The target is an SH3b domain-containing protein from Flavonifractor, a gut bacterium, and the sequence used here may be just one domain of it. SH3b domains are small bacterial relatives of the SH3 fold, and many are found in proteins that act at the cell wall. The binder is a nanobody, a single antibody domain that usually grips its target through three variable loops, the CDRs. Every structure and ranking below is a computed prediction; nothing here has been measured in the lab.

Target: MENHAAGVVTNCLRAALYQEPRANSKVLTVITALTRVSVNIDESTDAFYKVSTSNGTQGYCMKKFIAVRR

Starting nanobody: QVQLQESGGGLVQAGGSLRLSCAASGNISSLDNVGWYRQAPGKERELVASIFRDGYIYYADSVKGRFTISRDNAKNTVYLQMNSLKPEDTAVYYCAAPPRYRPGIDVGRGGDYDYWGQGTQVTVSS

This is the structural model for those sequences.
């Protein structure tokens, strides 16, 4: 059962979405400030949220760049 | 308003080089980013490279180390220098920029951008 929350890119001009939850993994795309994302809480790690964009890209983004609404 | 026009495409042998230009009718430095996209027959359009107003650059993995995006604000032009060309680089190349009022941009999916050039054909023969 997946636990999803709404999120938005914040505290930066842009953020990378990574293939794996680590900064040296492949960058799948770049999303800019105020991009809305869906956050999969259960698949997120200590430092990275697992996110999906409205365009269907899924990847990991550093938590410090995502504001999550509960 | 901004109008974009590509030039510099052509036929080139594998291993060769081409330089594409994206000339803008408006102030190109006012755009949040300008991206090069390409579409091969039967394939979806894909991002090649993007350059942001502050100079940040993103490249697709398939072109890293071979392609260089740059901007000349005095000439109102964005360039794509393409080196070590391969037959799989054959496509129509487009430059594009996002709509001015849309918050939040995913550069990898540039299909909702408002400003597109007409495209320039790049053909790489083996």
């Amino acid at each position: 059962m997946e636990n999803h929350a709404a999120g938005v890119v914040t505290n930066c001009l842009r953020a990378a979405l990574y293939q794996e939850p680590r900064a040296n993994s492949k960058v799948l795309t770049v999303i800019t400030a105020l991009t809305r994302v869906s956050v999969n809480i259960d698949e997120s790690t200590d430092a990275f949220y697992k996110v999906s964009t409205s365009n269907g890209t899924q990847g990991y983004c550093m938590k410090k760049f995502i504001a999550v609404r509960r | 308003q901004v109008q974009l026009q590509e030039s510099g495409g052509g036929l080139v042998q594998a291993g060769g080089s081409l330089r594409l230009s994206c000339a803008a009718s408006g102030n190109i430095s006012s755009l949040d980013n300008v991206g090069w996209y390409r579409q091969a027959p039967g394939k979806e359009r894909e991002l090649v490279a993007s350059i942001f107003r502050d100079g940040y650059i993103y490249y697709a993995d398939s072109v890293k180390g071979r392609f260089t995006i740059s901007r000349d604000n005095a000439k109102n032009t964005v360039y794509l220098q393409m080196n070590s060309l391969k037959p799989e680089d054959t496509a129509v190349y487009y430059c594009a920029a996002p709509p001015r009022y849309r918050p939040g941009i995913d550069v990898g999916r540039g299909g909702d951008y408002d400003y597109w050039g007409q495209g320039t054909q790049v053909t790489v023969s083996s």

Both chains are numbered sequentially from their first residue, so the nanobody positions don't follow an antibody numbering scheme. The site on the target centres on a strand running from L28 to T35, with R14 and T53 on neighbouring strands and K26, V27, S54 and N55 in loops. It mixes three kinds of surface: greasy side chains such as V27, V30 and L34, a run of threonines, and two basic residues, R14 and K26. Each mutant below is compared with the baseline, meaning the best design so far.

The first mutation is Y58F, in CDR2. What Y58 touches can't be said, because the starting design has no reliably predicted binding pose. The mutant outperforms its parent in silico, and F58 joins the baseline. In the new model, F58 nestles against the target's V27 and V30. Phenylalanine is tyrosine without the hydroxyl, so a likely reason is that a purely hydrophobic ring suits two valines better.

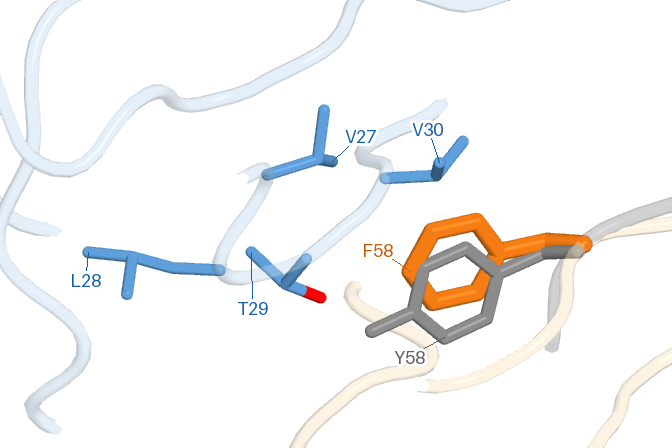
Close-up of Y58F near target residues V27, L28, T29 and V30, with the old side chain in gray, the new one orange and the target's residues blue. Each close-up shows one of several predicted models, with close polar atoms joined by dashes; the text counts only contacts that most of the models share.

Next comes D106P, in CDR3. In the baseline, D106 hydrogen-bonds to the target's T29 and T53 and also rests against I31. With proline there, the mutant underperforms in silico by a wide margin, and the baseline stays. The model no longer settles on a dependable pose, so no new contacts can be read. Proline's side chain has no polar group to offer the two threonines, which probably accounts for at least part of the loss.

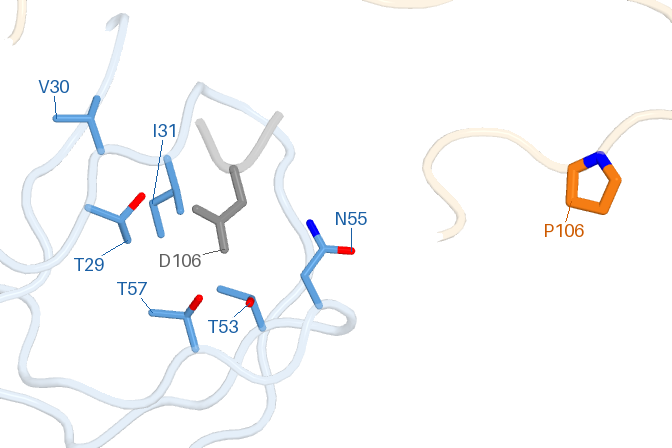
Close-up of D106P, laid onto the baseline's pose, with target residues T29, V30, I31, T53, N55 and T57.

One position along, V107H changes a residue that does two jobs. The backbone of V107 pairs with the backbone of the target's V30, while its side chain sits against the same residue. This mutant, too, falls far behind the baseline in silico and is not kept. Its pose is uncertain, but histidine is bulkier and more polar than valine, and so probably a poor partner for V30.

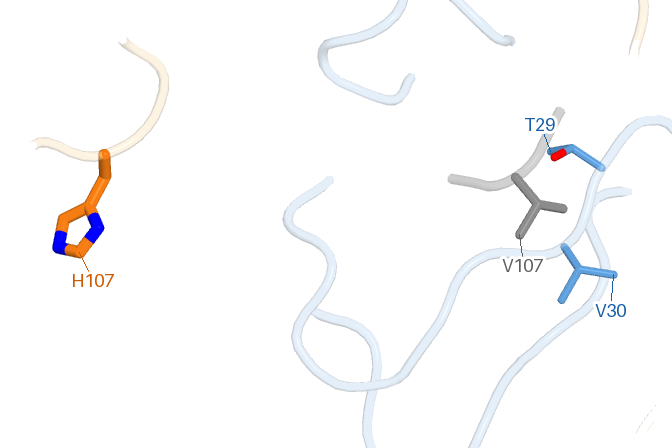
Close-up of V107H, laid onto the baseline's pose, with target residues T29 and V30.

P99V sits near the start of CDR3, where P99 makes no lasting contact with the target. In silico the mutant performs about as well as the baseline, which stays unchanged. V99 makes no lasting contact either. Elsewhere in the model, F52 loses its contact with R14, yet the ranking hardly moves, and the contacts don't explain why.

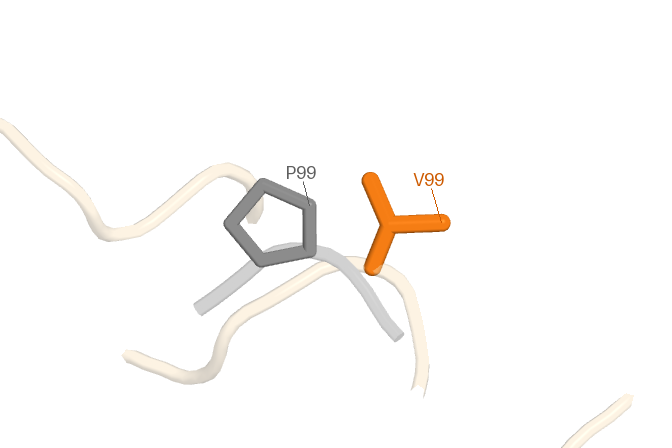
Close-up of P99V, with no target residue near enough to be drawn.

The next mutant carries two CDR3 mutations, P103V and D106E. P103 lies against the target's L34, and D106 has the threonine hydrogen bonds and the I31 contact already described. Together the changes underperform the baseline in silico, though less severely than D106P does, and neither is kept. No trustworthy pose remains. Glutamate keeps the negative charge but is longer than aspartate, so it may not fit the same spot; still, the pair can't show which mutation does the harm.

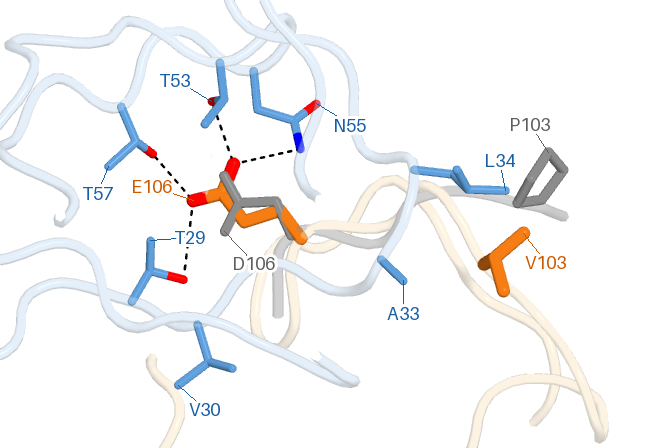
Close-up of P103V and D106E with target residues T29, V30, A33, L34, T53, N55 and T57.

Another double mutant joins D54R in CDR2 to V107E in CDR3. D54 forms a salt bridge with the target's R14, and V107 has its backbone pairing and side-chain contact with V30. The baseline holds: this mutant does far worse in silico, and its pose is lost. Both changes look unfavorable on simple charge grounds, since D54R sets a positive charge where the partner is already positive and V107E brings a charge to a greasy contact. Their shares of the damage can't be separated.

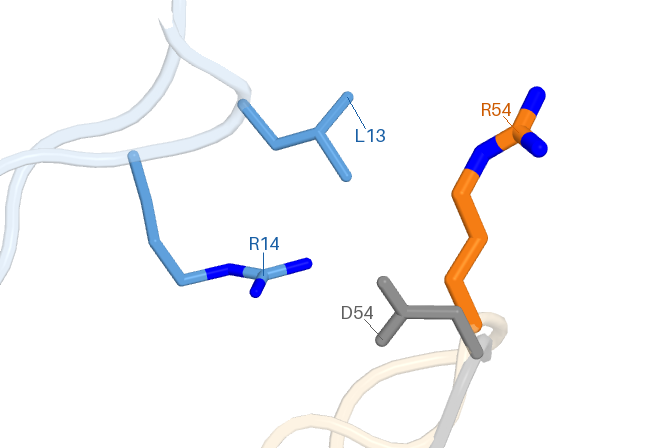
Close-up of D54R, laid onto the baseline's pose, with target residues L13 and R14.

Y56N returns to CDR2. Y56 lays its aromatic ring against R14 of the target. Swapped for asparagine, it gives a mutant that underperforms in silico, so tyrosine stays in the baseline. N56 has no confidently placed contacts. Asparagine is smaller and has no ring, and the loss of that broad surface against arginine is a reasonable explanation.

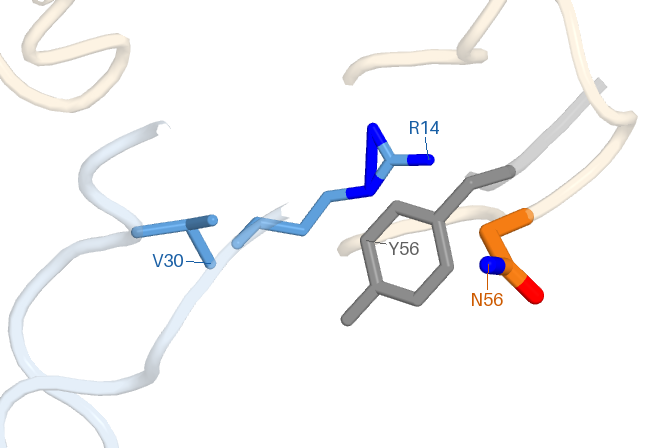
Close-up of Y56N with target residues R14 and V30.

V107S tests the V30 contact again, this time with a small side chain. As before, the starting point is a valine that pairs through its backbone with V30 and covers it with its side chain. The predicted result is again much worse than the baseline, and the mutation is dropped. The pose is not dependable here either. Serine is both smaller and more polar than valine, so it probably can't replace the hydrophobic contact.

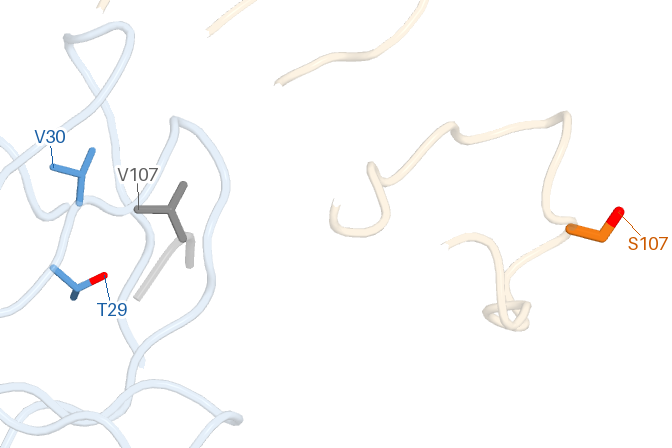
Close-up of V107S, laid onto the baseline's pose, with target residues T29 and V30.

Y56D puts an acid where Y56 meets R14. On paper, a negative charge facing an arginine sounds attractive. In silico, however, the mutant trails the baseline badly, further than Y56N does, and is set aside. No reliable pose shows D56 forming a salt bridge. Like asparagine, aspartate lacks the ring, and the baseline already has D54 paired with R14, so a second acid may add little to make up for the loss.

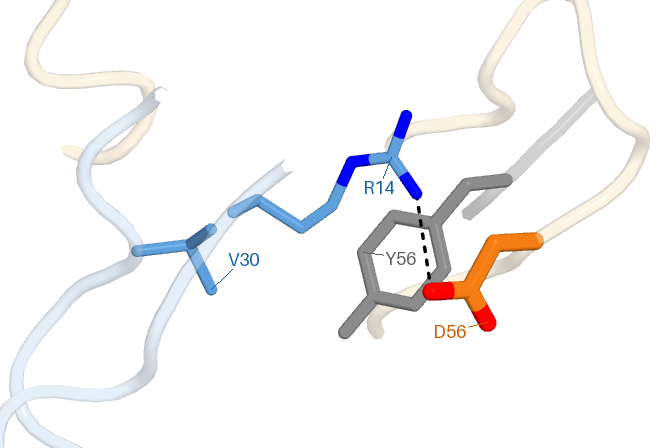
Close-up of Y56D with target residues R14 and V30.

F52I, also in CDR2, exchanges one hydrophobic residue for another. F52 packs against the target's R14 and T32. Despite the conservative look of the change, the mutant greatly underperforms in silico, and F52 remains. The new contacts can't be read with confidence. Isoleucine is greasy but smaller and not aromatic, which suggests that the flat ring matters here, and not just hydrophobicity.

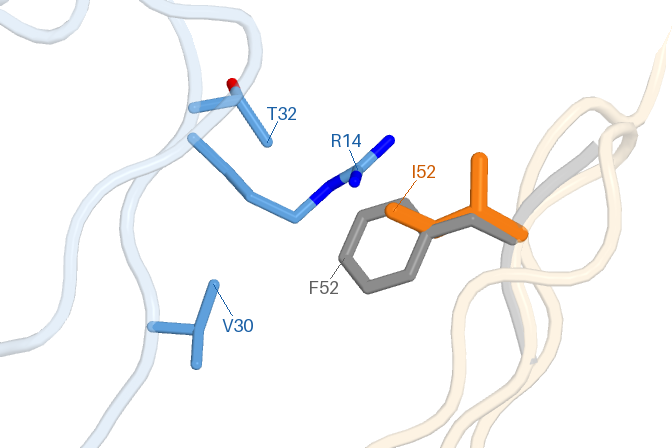
Close-up of F52I, laid onto the baseline's pose, with target residues R14, V30 and T32.

In CDR3, G104M gives a side chain to a residue that has none. G104 only grazes the target, passing close to T32, A33, L34 and T35. The mutant ranks below the baseline in silico, and glycine is retained. With no settled pose, the cause is uncertain, but a long methionine side chain may simply lack room so close to the strand.

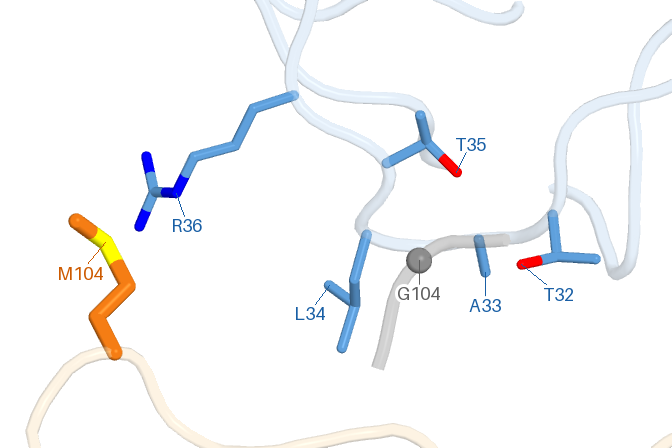
Close-up of G104M with target residues T32, A33, L34, T35 and R36.

Two neighbouring CDR3 mutations come next, G108N and R109N. G108 uses its backbone to hydrogen-bond to T29, while the side chain of R109 hydrogen-bonds to the backbone of N55 and packs on that residue. The double mutant outperforms the baseline in silico by a large margin, and both asparagines are carried forward. N108 now hydrogen-bonds through its side chain to T29 and to the backbone of L28, rests against T29, and reaches N55 with its own backbone. N109 keeps only the packing on N55. Further away, Y56 gains contact with V30, and D61, a framework residue, forms a salt bridge with K26. The polar side chain at 108 offers a plausible reason, but the two mutations are never tested apart, so neither can claim the gain.

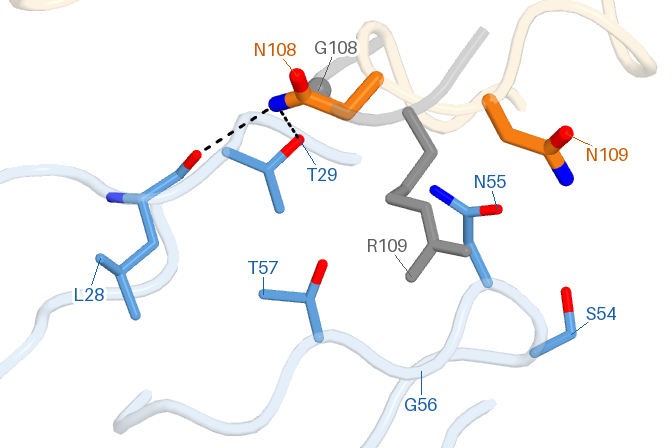
Close-up of G108N and R109N with target residues L28, T29, S54, N55, G56 and T57.

G110P follows in the same loop, at a glycine with no lasting contact to the target. This mutant also outperforms the baseline in silico, by a plain margin, and P110 is carried forward. P110 makes no lasting contact itself, so the interface doesn't explain the improvement. Proline is more rigid than glycine, and one possibility is that it helps hold the loop in shape.

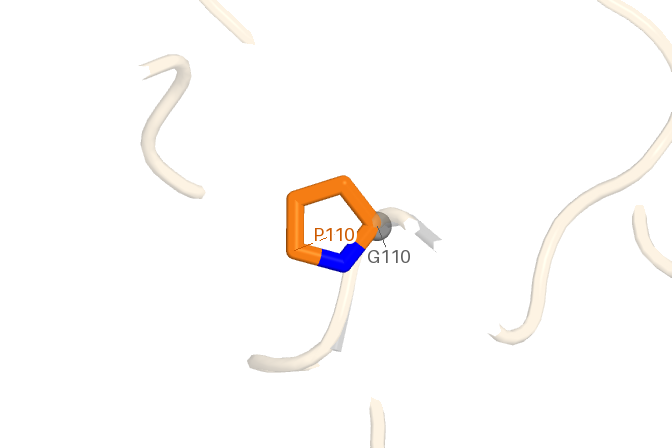
Close-up of G110P, with no target residue near enough to be drawn.

P99V now gets a second look, on a baseline that carries N108, N109 and P110. P99 still has no lasting contact with the target. The outcome is level once more in silico, and the proline stays. V99 is equally detached, which fits a position the interface doesn't depend on.

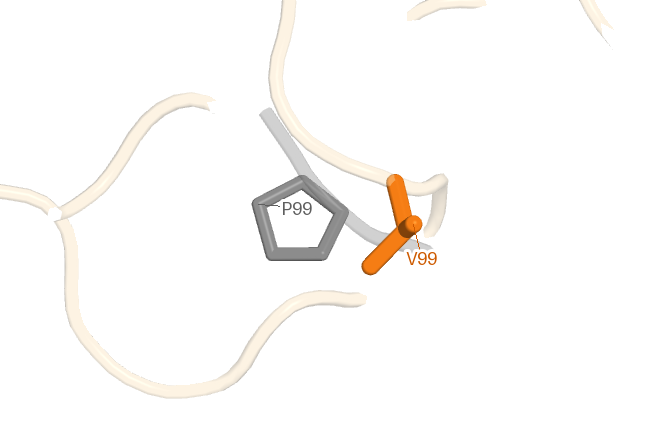
Close-up of P99V in the newer baseline, with no target residue near enough to be drawn.

The next mutant combines P103A and G104H. In the baseline, P103 packs on L34, and G104 pairs backbone to backbone with A33. The double mutant underperforms heavily in silico, and both original residues stay. This time the contacts are readable: A103 hydrogen-bonds to T32 through its backbone, and H104 takes over the packing on L34. The A33 pairing is gone, however, as is a backbone hydrogen bond from I105 to T35. A side chain at 104 may disturb how this stretch lies along the strand, although the two mutations can't be judged separately.

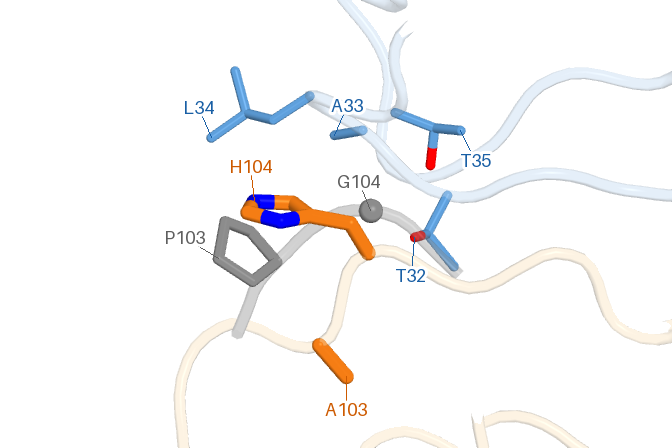
Close-up of P103A and G104H with target residues T32, A33, L34 and T35.

Last is I57T, in CDR2, between the contact residues Y56 and F58. I57 itself has no lasting contact with the target. In silico the mutant and the baseline come out about even, so isoleucine stays. T57 makes no lasting contact either. The G104 pairing with A33 disappears from the model, but with so little change in ranking, that loss is hard to interpret.

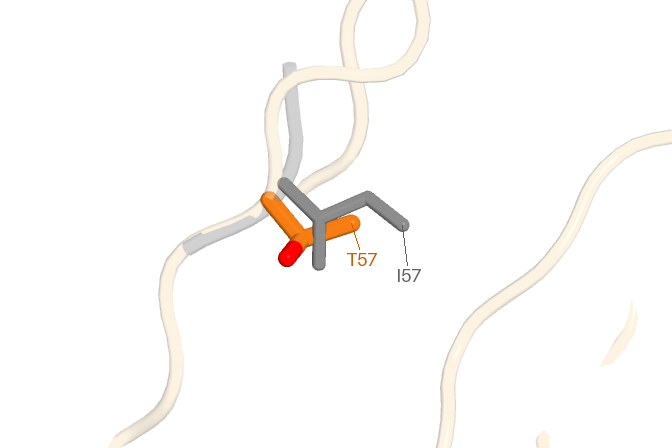
Close-up of I57T, with no target residue near enough to be drawn.

The best design overall is therefore the starting nanobody with Y58F, G108N, R109N and G110P. It is predicted to be far better than the start, and its modelled interface is now a confident one.

Final nanobody: QVQLQESGGGLVQAGGSLRLSCAASGNISSLDNVGWYRQAPGKERELVASIFRDGYIFYADSVKGRFTISRDNAKNTVYLQMNSLKPEDTAVYYCAAPPRYRPGIDVNNPGDYDYWGQGTQVTVSS

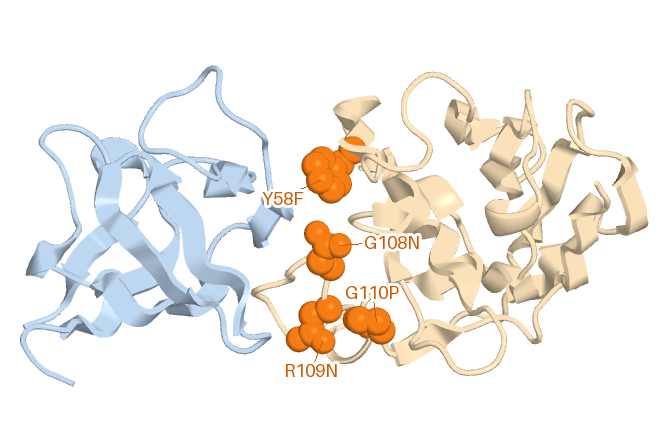
The whole final complex, with the target in pale blue, the binder in pale orange and the side chains that differ from the start as orange spheres.

What does this target want from a binder? The predictions favor an aromatic cluster in CDR2. F52 and Y56 both cover R14 and V30, with F52 also touching T32, and the smaller replacements tried at either position do worse. F58 adds a hydrophobic ring against V27, T29 and V30, and is preferred to tyrosine. Acids suit the basic residues: D54 pairs with R14 and D61 with K26, though D54 is tested only alongside a V107 change and D61 not at all.

In CDR3, the predictions favor a stretch that runs along the target strand, much of it held by backbone hydrogen bonds from G104, I105 and V107. Position 107 wants a compact hydrophobic residue against V30; histidine and serine each fail there alone, and glutamate fails in a pair. Position 106 wants a short acid for T29 and T53. Proline is clearly unfavorable there, while the case against glutamate is less certain because it arrives with P103V. Position 104 is best left as glycine, and P103 is worth keeping for L34, though it is only ever changed together with a neighbour. Asparagines at 108 and 109 suit the polar surface around T29 and N55, with the credit shared between them.

Positions 57 and 99 tolerate the changes tried, so they offer freedom but little predicted gain. P110 is a reminder that a residue can help without touching the target. The main things to avoid are polar or charged side chains facing V30, a positive charge facing R14, and the loss of an aromatic ring beside that arginine.